Substitutions in a nanobody designed against a Pseudonocardiaceae alkylhydroperoxidase

Target alkylhydroperoxidase: MLDPGKGAAFTALGELAKAAEENSSLSSGLRELIKLRCSQLNGCEYCVRLHSAHREEAPELFDNLPEWRTHPAFTGRERAALALAEAVTLVHAGQVSRPLLEAAMREFGEAGTRELLWIAIVINSYNRLAISTRFA

Starting nanobody, numbered sequentially along the chain: EVQLQASGGGLVQPGGSLRLSCAASGITGSIGRMSWYRQAPGKQREVVATIRIFGGIRYQDSVEGRFTISRDMAKNTVYLQMNSLKPEDTAVYFCNALIVGEGPEEYWGQGTQVTVSS

Predicted starting complex, target first:
Amino acid sequence: MLDPGKGAAFTALGELAKAAEENSSLSSGLRELIKLRCSQLNGCEYCVRLHSAHREEAPELFDNLPEWRTHPAFTGRERAALALAEAVTLVHAGQVSRPLLEAAMREFGEAGTRELLWIAIVINSYNRLAISTRFA
Amino acid sequence: EVQLQASGGGLVQPGGSLRLSCAASGITGSIGRMSWYRQAPGKQREVVATIRIFGGIRYQDSVEGRFTISRDMAKNTVYLQMNSLKPEDTAVYFCNALIVGEGPEEYWGQGTQVTVSS
């Protein structure tokens, strides 16, 4: 079975993951919700279990994450972040629209929106690696 | 029963090196995150280094550049290579792991003593 954790590329991905969240203006809880949602969309069961470790930071949000668009526990700010993360994850099925990007920038500013994009890109990379190697 | 076995401690002179190991047994999954903590006499336990399966590596400022955390996925073992050791590194070192089976669960191993003394 192929080990996804070997080689220089995996090491570099870890450094990118560190950079994506270093000095982040986003709360730990929001960052973990993004990782969990992307993992759900990609069907990475290991990643879903792993990122569920943070459930106690916001149990109601974590438990209702698939319904984030309509569930009243999610704020407009959280919805903007999740909408952007989903669009990045599903880029093969559509594009990140200008209105969606602008909504994120209104809530998070330019720097915060860049952080959101990179967090989504990094988790998608880990999702793809885990799925492709059948990591369990 | 999940067990974390920490080993590799010992007595070493300043400037020396040691390699700590933390082996997980009895698990039905993999190590999602491993942290090394240390506790010096009369002080609070503090995190030294953390490695995440999907999230990279973090070090305490005082050890960055001298300590290297690494893992062997096949052996469910995480290592801490400690170089350029100083007397202030003297402590009991503990491993802490998040094991991801059906759900994530956190475990602690017993400590291993590291003593840096001339």

All structures and outcomes here are computational: a prediction model, not an assay, decided each comparison.

With I53V in CDR2, the predicted interface was worse than that of the running best, the starting design. Valine lay against the target's Y46 and F135 just as isoleucine had. Being one carbon smaller, it probably filled the space beside those rings less well.

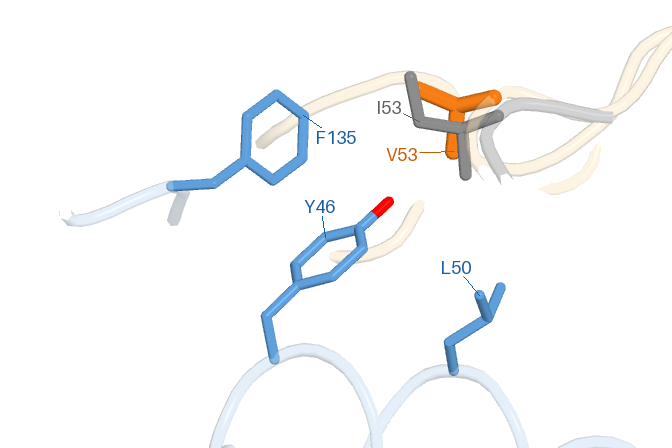
I53V near the target's Y46, L50 and F135, with the old side chain in gray, the new one in orange and target residues in blue. Throughout, dashed lines are the polar contacts of just the one model drawn; the text counts only contacts that most of the models share.

S30G with L98Q gave far weaker predicted binding than the running best. In CDR1, S30 had hydrogen-bonded to the target's Y46, and in CDR3, L98 had rested on the target's A53. The pair removed a hydroxyl and made a nonpolar contact polar. The variant could not be placed reliably on the target, and either change may have been responsible.

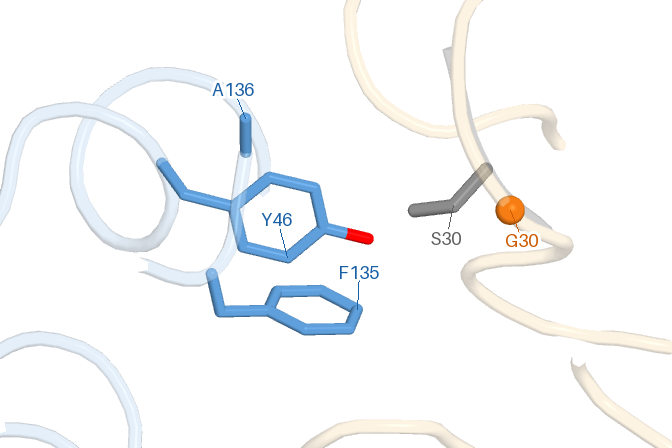
S30G laid onto the earlier design's pose, near the target's Y46, F135 and A136.

The G55V variant's affinity was estimated to be far lower than that of the running best. The backbone of this CDR2 glycine had formed a hydrogen bond with the target's Y126, and with valine no dependable binding mode emerged. A branched side chain may have crowded the site or prevented a backbone shape that glycine adopts easily.

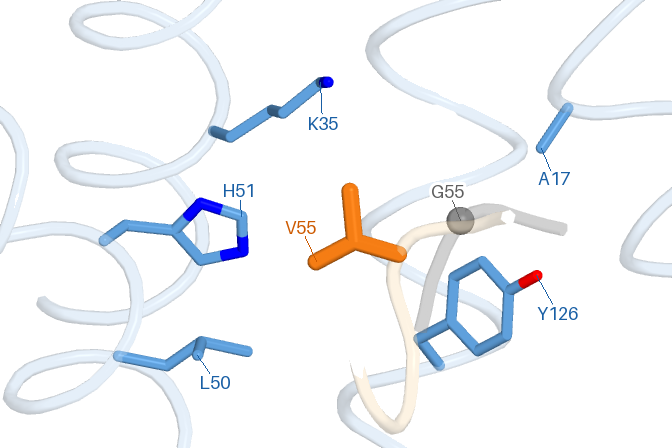
G55V among the target's A17, K35, L50, H51 and Y126.

Given I53P, the variant was expected to fall far short of the running best. Isoleucine had packed against the target's Y46 and F135, whereas the proline variant had no trustworthy pose. Proline restricts the backbone and lacks an amide hydrogen, so it may have distorted CDR2.

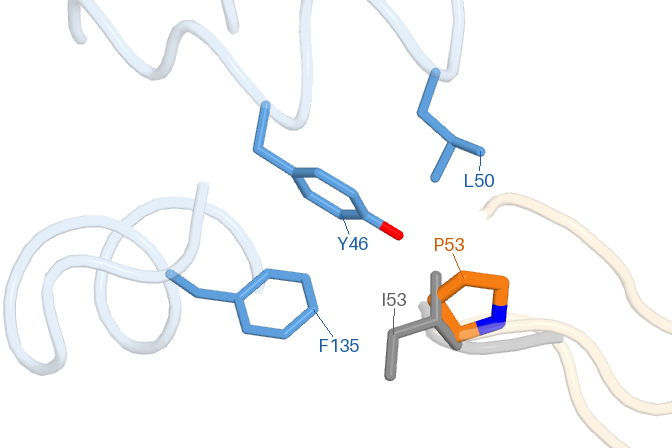
I53P beside the target's Y46, L50 and F135.

The variant combining G55V and E102R was modelled to bind much less tightly than the running best, and its placement was uncertain. G55 had bonded to the target's Y126, while E102 in CDR3 had only grazed the target's R49. Arginine could repel R49, but G55V alone had already caused a large decline, so the effect of reversing the charge remained unknown.

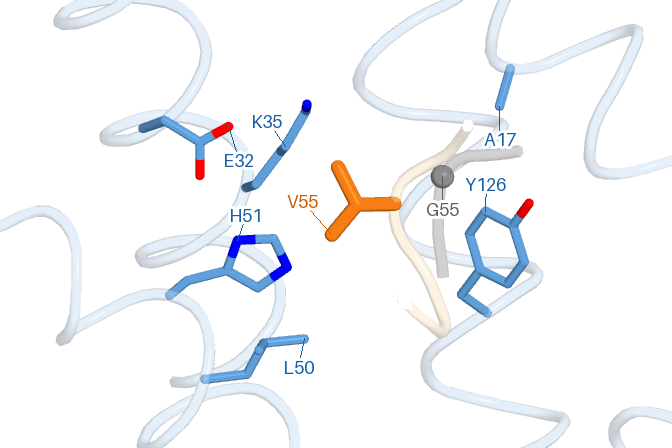
G55V in the double variant, with the target's A17, E32, K35, L50, H51 and Y126.

V100L, in CDR3, weakened the predicted interaction. Leucine kept valine's contacts with the target's Y46, R49 and L50 and added a backbone hydrogen bond to R49. Elsewhere, the binder's S30 went from hydrogen-bonding the target's Y46 to merely touching it, and the binder's I31 backbone bonded to Y46 instead. The binder's F54 exchanged the target's F10 for P4. The longer side chain may have nudged the loops into a poorer fit despite the new contacts.

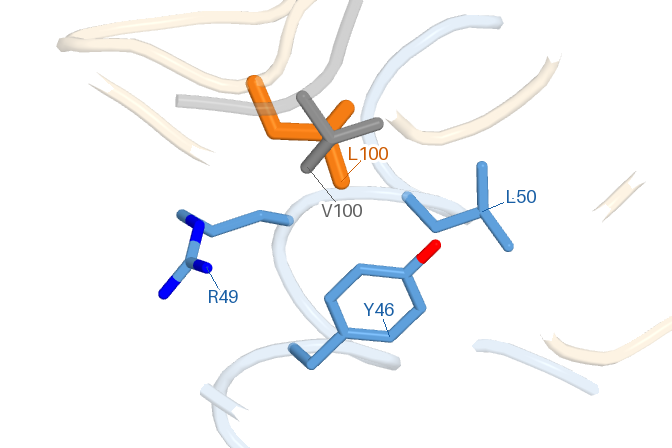
V100L against the target's Y46, R49 and L50.

For I53L with L98F, the computed interface was far worse than that of the running best. I53 had met the target's Y46 and F135, and L98 the target's A53, but the variant found no convincing pose. Both positions stayed hydrophobic, which suggested a problem of shape or bulk at one or both.

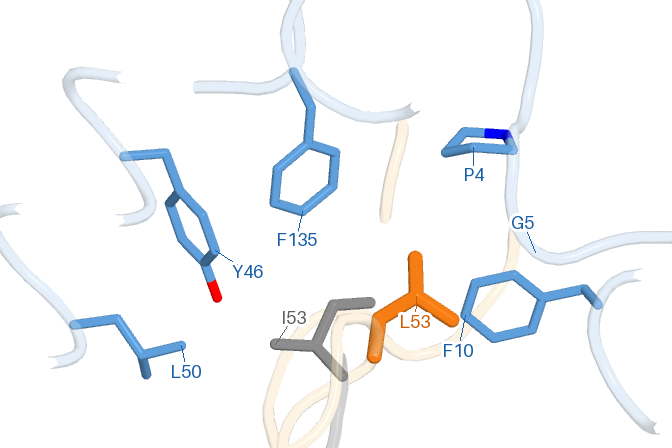
I53L near the target's P4, G5, F10, Y46, L50 and F135.

Against the running best, S30Y with I53T was much weaker in the prediction. Both original residues had touched the target's Y46, S30 through a hydrogen bond and I53 through packing that extended to F135. One became much larger and the other smaller and more polar. With no reliable pose, their effects could not be separated.

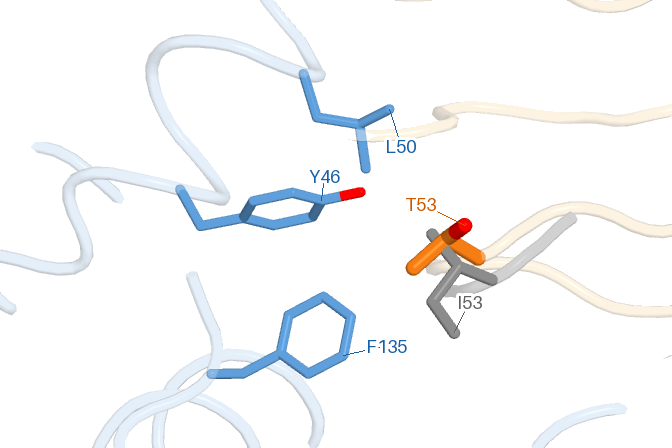
I53T laid onto the earlier design's pose, beside the target's Y46, L50 and F135.

The V100F variant's estimated affinity was far below that of the running best, and its position on the target was unresolved. Valine had sat against the target's Y46, R49 and L50. The decline with leucine and the larger one with phenylalanine suggested little spare room there.

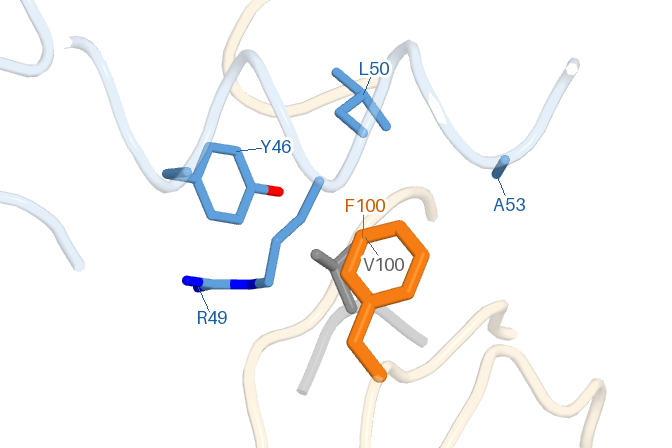
V100F near the target's Y46, R49, L50 and A53.

With F54V and G55K, the variant was expected to bind far less well than the running best. The binder's F54 had been surrounded by the target's F10, Y46, C47, L50, Y126, A130 and F135, and G55 had bonded to Y126. Valine would leave much of that largely hydrophobic pocket empty, and lysine added bulk and charge beside it. No credible pose remained, though neither substitution could be singled out.

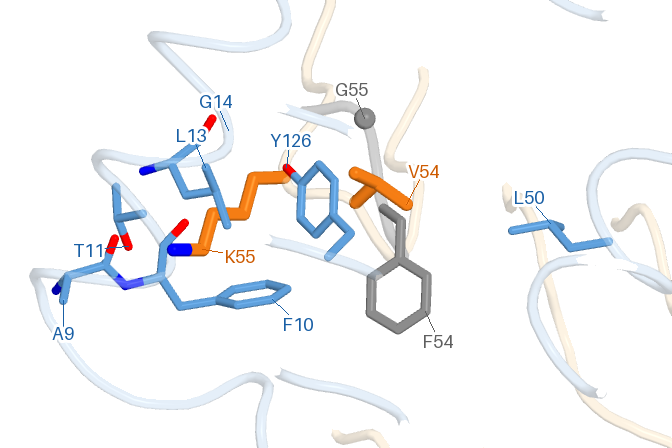
F54V and G55K laid onto the earlier design's pose, with the target's A9, F10, T11, L13, G14, L50 and Y126.

The E102Y variant was predicted to bind much less tightly than the running best and could not be positioned with confidence. Glutamate had only brushed the target's R49, so the contacts did not explain a loss this large.

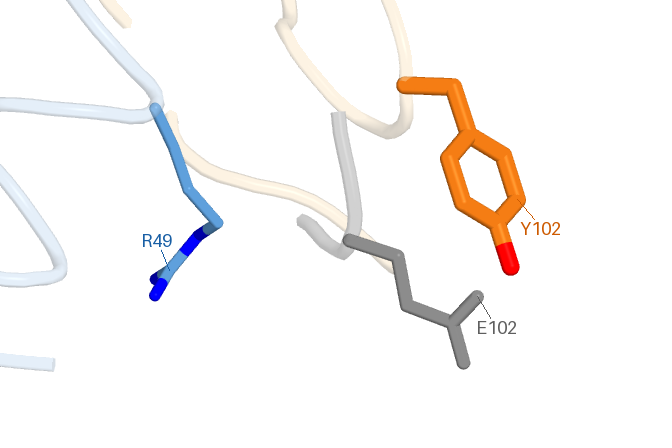
E102Y laid onto the earlier design's pose, near the target's R49.

L98M weakened the modelled interaction. Methionine touched the target's A53, as leucine had, so the contacts offered no clear explanation. Its flexible, unbranched chain may have fitted that small nonpolar surface less snugly.

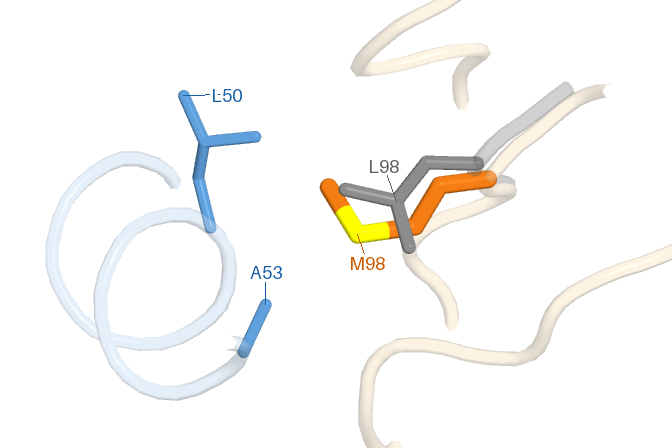
L98M beside the target's L50 and A53.

For I53F with E102Q, the predicted interface was better than that of the running best, and both substitutions were carried forward. Where isoleucine had touched the target's Y46 and F135, phenylalanine lay against G5, F10 and F135, a plausible setting for an aromatic ring. Residue 102 gave up its marginal contact with the target's R49 and had no steady partner.

The pose also shifted. The binder's R33 now hydrogen-bonded to the backbone of the target's R49 and packed against L50 and A53. The binder lost the S30 bond to the target's Y46, the G55 bond to Y126 and the R58 contact with K18. The gain belonged to the pair, since neither substitution was tested alone.

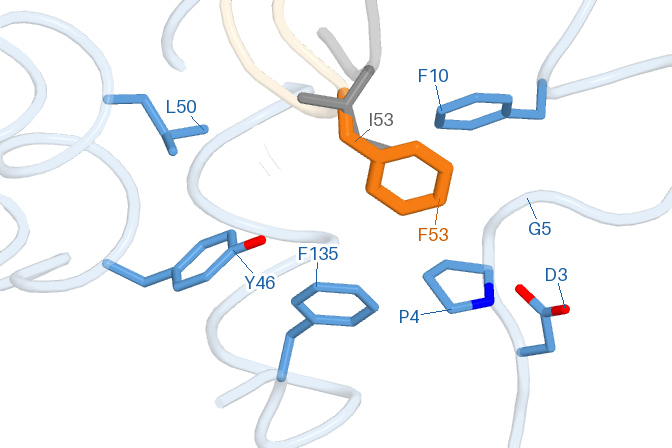
I53F among the target's D3, P4, G5, F10, Y46, L50 and F135.

V100T gave stronger predicted binding than the new running best and was kept. In the shifted pose, valine had touched the target's Y46 and A136, while threonine touched only Y46. A hydrogen bond to the backbone of the target's L50 passed from the binder's R52 to its R33. Threonine is about the size of valine and its hydroxyl may suit a partly exposed site, but the contacts did not fully explain the gain.

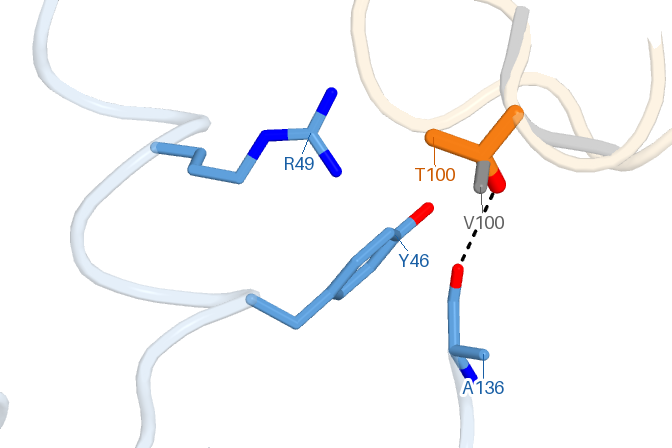
V100T near the target's Y46, R49 and A136.

With I57K in CDR2, affinity was estimated to be far lower than that of the running best. Isoleucine had leaned on the target's K18 and made a backbone hydrogen bond to the target's K35. The variant had no dependable pose, possibly because it brought a positive charge close to those lysines.

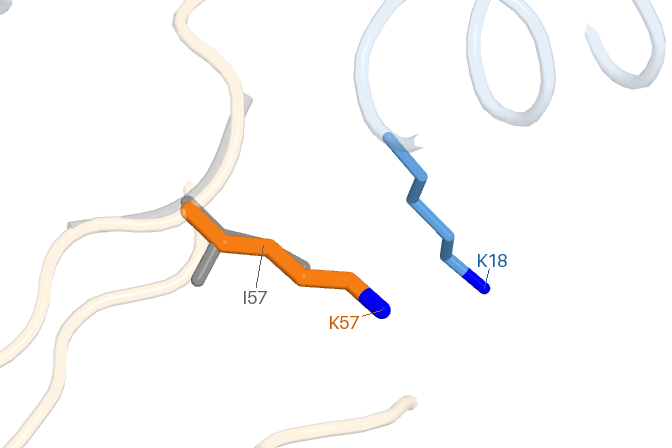
I57K laid onto the earlier design's pose, beside the target's K18.

Given F53H, the variant was expected to fall short of the running best. Histidine retained the target's F10 and F135 but lost G5. The binder's F54 also lost the target's L129, and its T100 moved from the target's Y46 to A136. The smaller, more polar ring probably suited this aromatic patch less well.

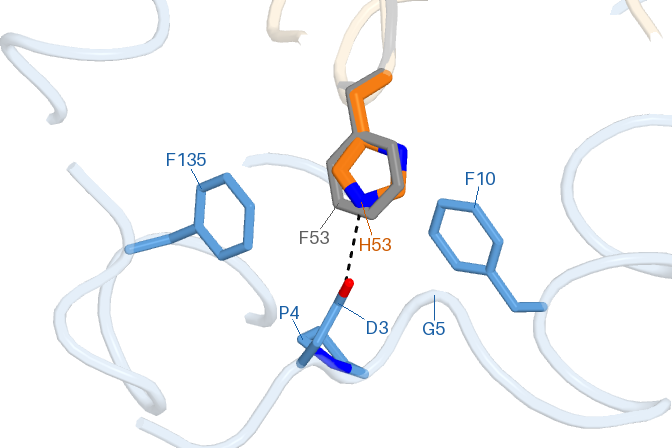
F53H near the target's D3, P4, G5, F10 and F135.

The S30V variant was modelled to bind much less tightly than the running best, with no reliable placement. In the shifted pose, serine had rested against the target's F135. Although valine is more hydrophobic, its branching may have crowded that contact or disturbed CDR1.

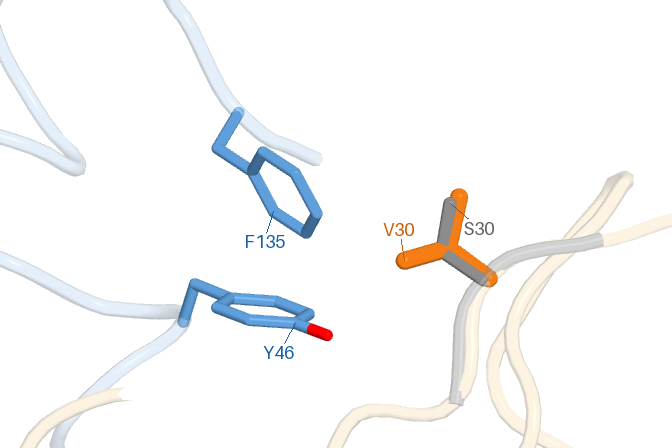
S30V laid onto the earlier design's pose, near the target's Y46 and F135.

R52E, in CDR2, greatly weakened the predicted interaction and left the pose uncertain. Arginine had formed a salt bridge with the target's E32, packed against L50 and H51, and hydrogen-bonded to H51, despite lying near the positive K35. Glutamate might have suited K35, but losing arginine's reach and facing the negative E32 probably outweighed that.

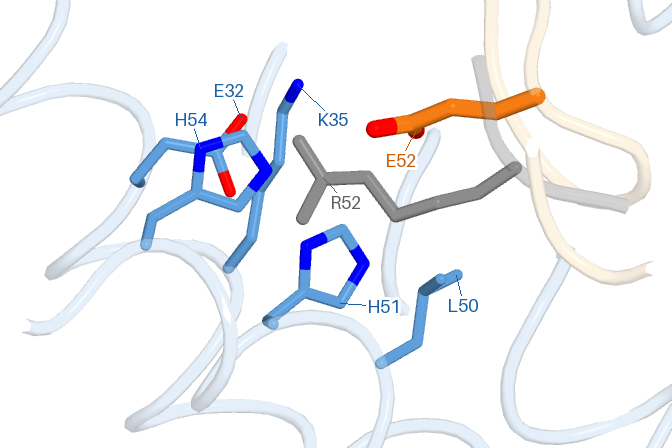
R52E among the target's E32, K35, L50, H51 and H54.

The best design overall carried I53F, V100T and E102Q. It was predicted to bind far better than the starting nanobody, with a confidently modelled interface.

Final sequence: EVQLQASGGGLVQPGGSLRLSCAASGITGSIGRMSWYRQAPGKQREVVATIRFFGGIRYQDSVEGRFTISRDMAKNTVYLQMNSLKPEDTAVYFCNALITGQGPEEYWGQGTQVTVSS

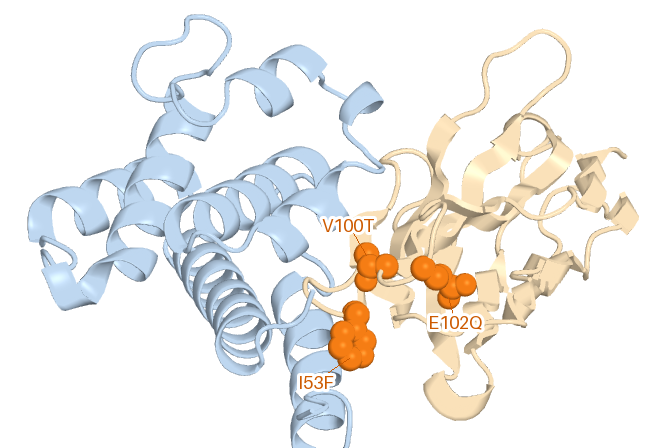
The whole final complex, with the target in pale blue, the binder in pale orange and side chains that differ from the start as orange spheres.

The predictions favored a binder that engaged this target mainly through CDR2, with aromatic side chains at 53 and 54. The binder's F53 covered the target's G5, F10 and F135, and its F54 sat among P4, F10, Y46, Y126, L129, A130 and F135, although F54 was never changed alone. Around them, the favored residues were a long positive arginine at 52 for the target's E32 and H51, glycine at 55, and nonpolar isoleucine at 57 beside the target's K18.

Outside CDR2, the predictions favored a small serine at 30, leucine over methionine at 98 in the starting pose, and a compact threonine at 100. Further modelled contacts, untested by substitution, came from the binder's R33 along the target's R49 to A53, and from salt bridges joining binder R58, E64 and E105 to target E57, R31 and R49, respectively. The changes to avoid were a negative charge at 52, a positive one at 57, valine, proline or histidine at 53, branching at 30 or 55, extra bulk at 100, and tyrosine at 102.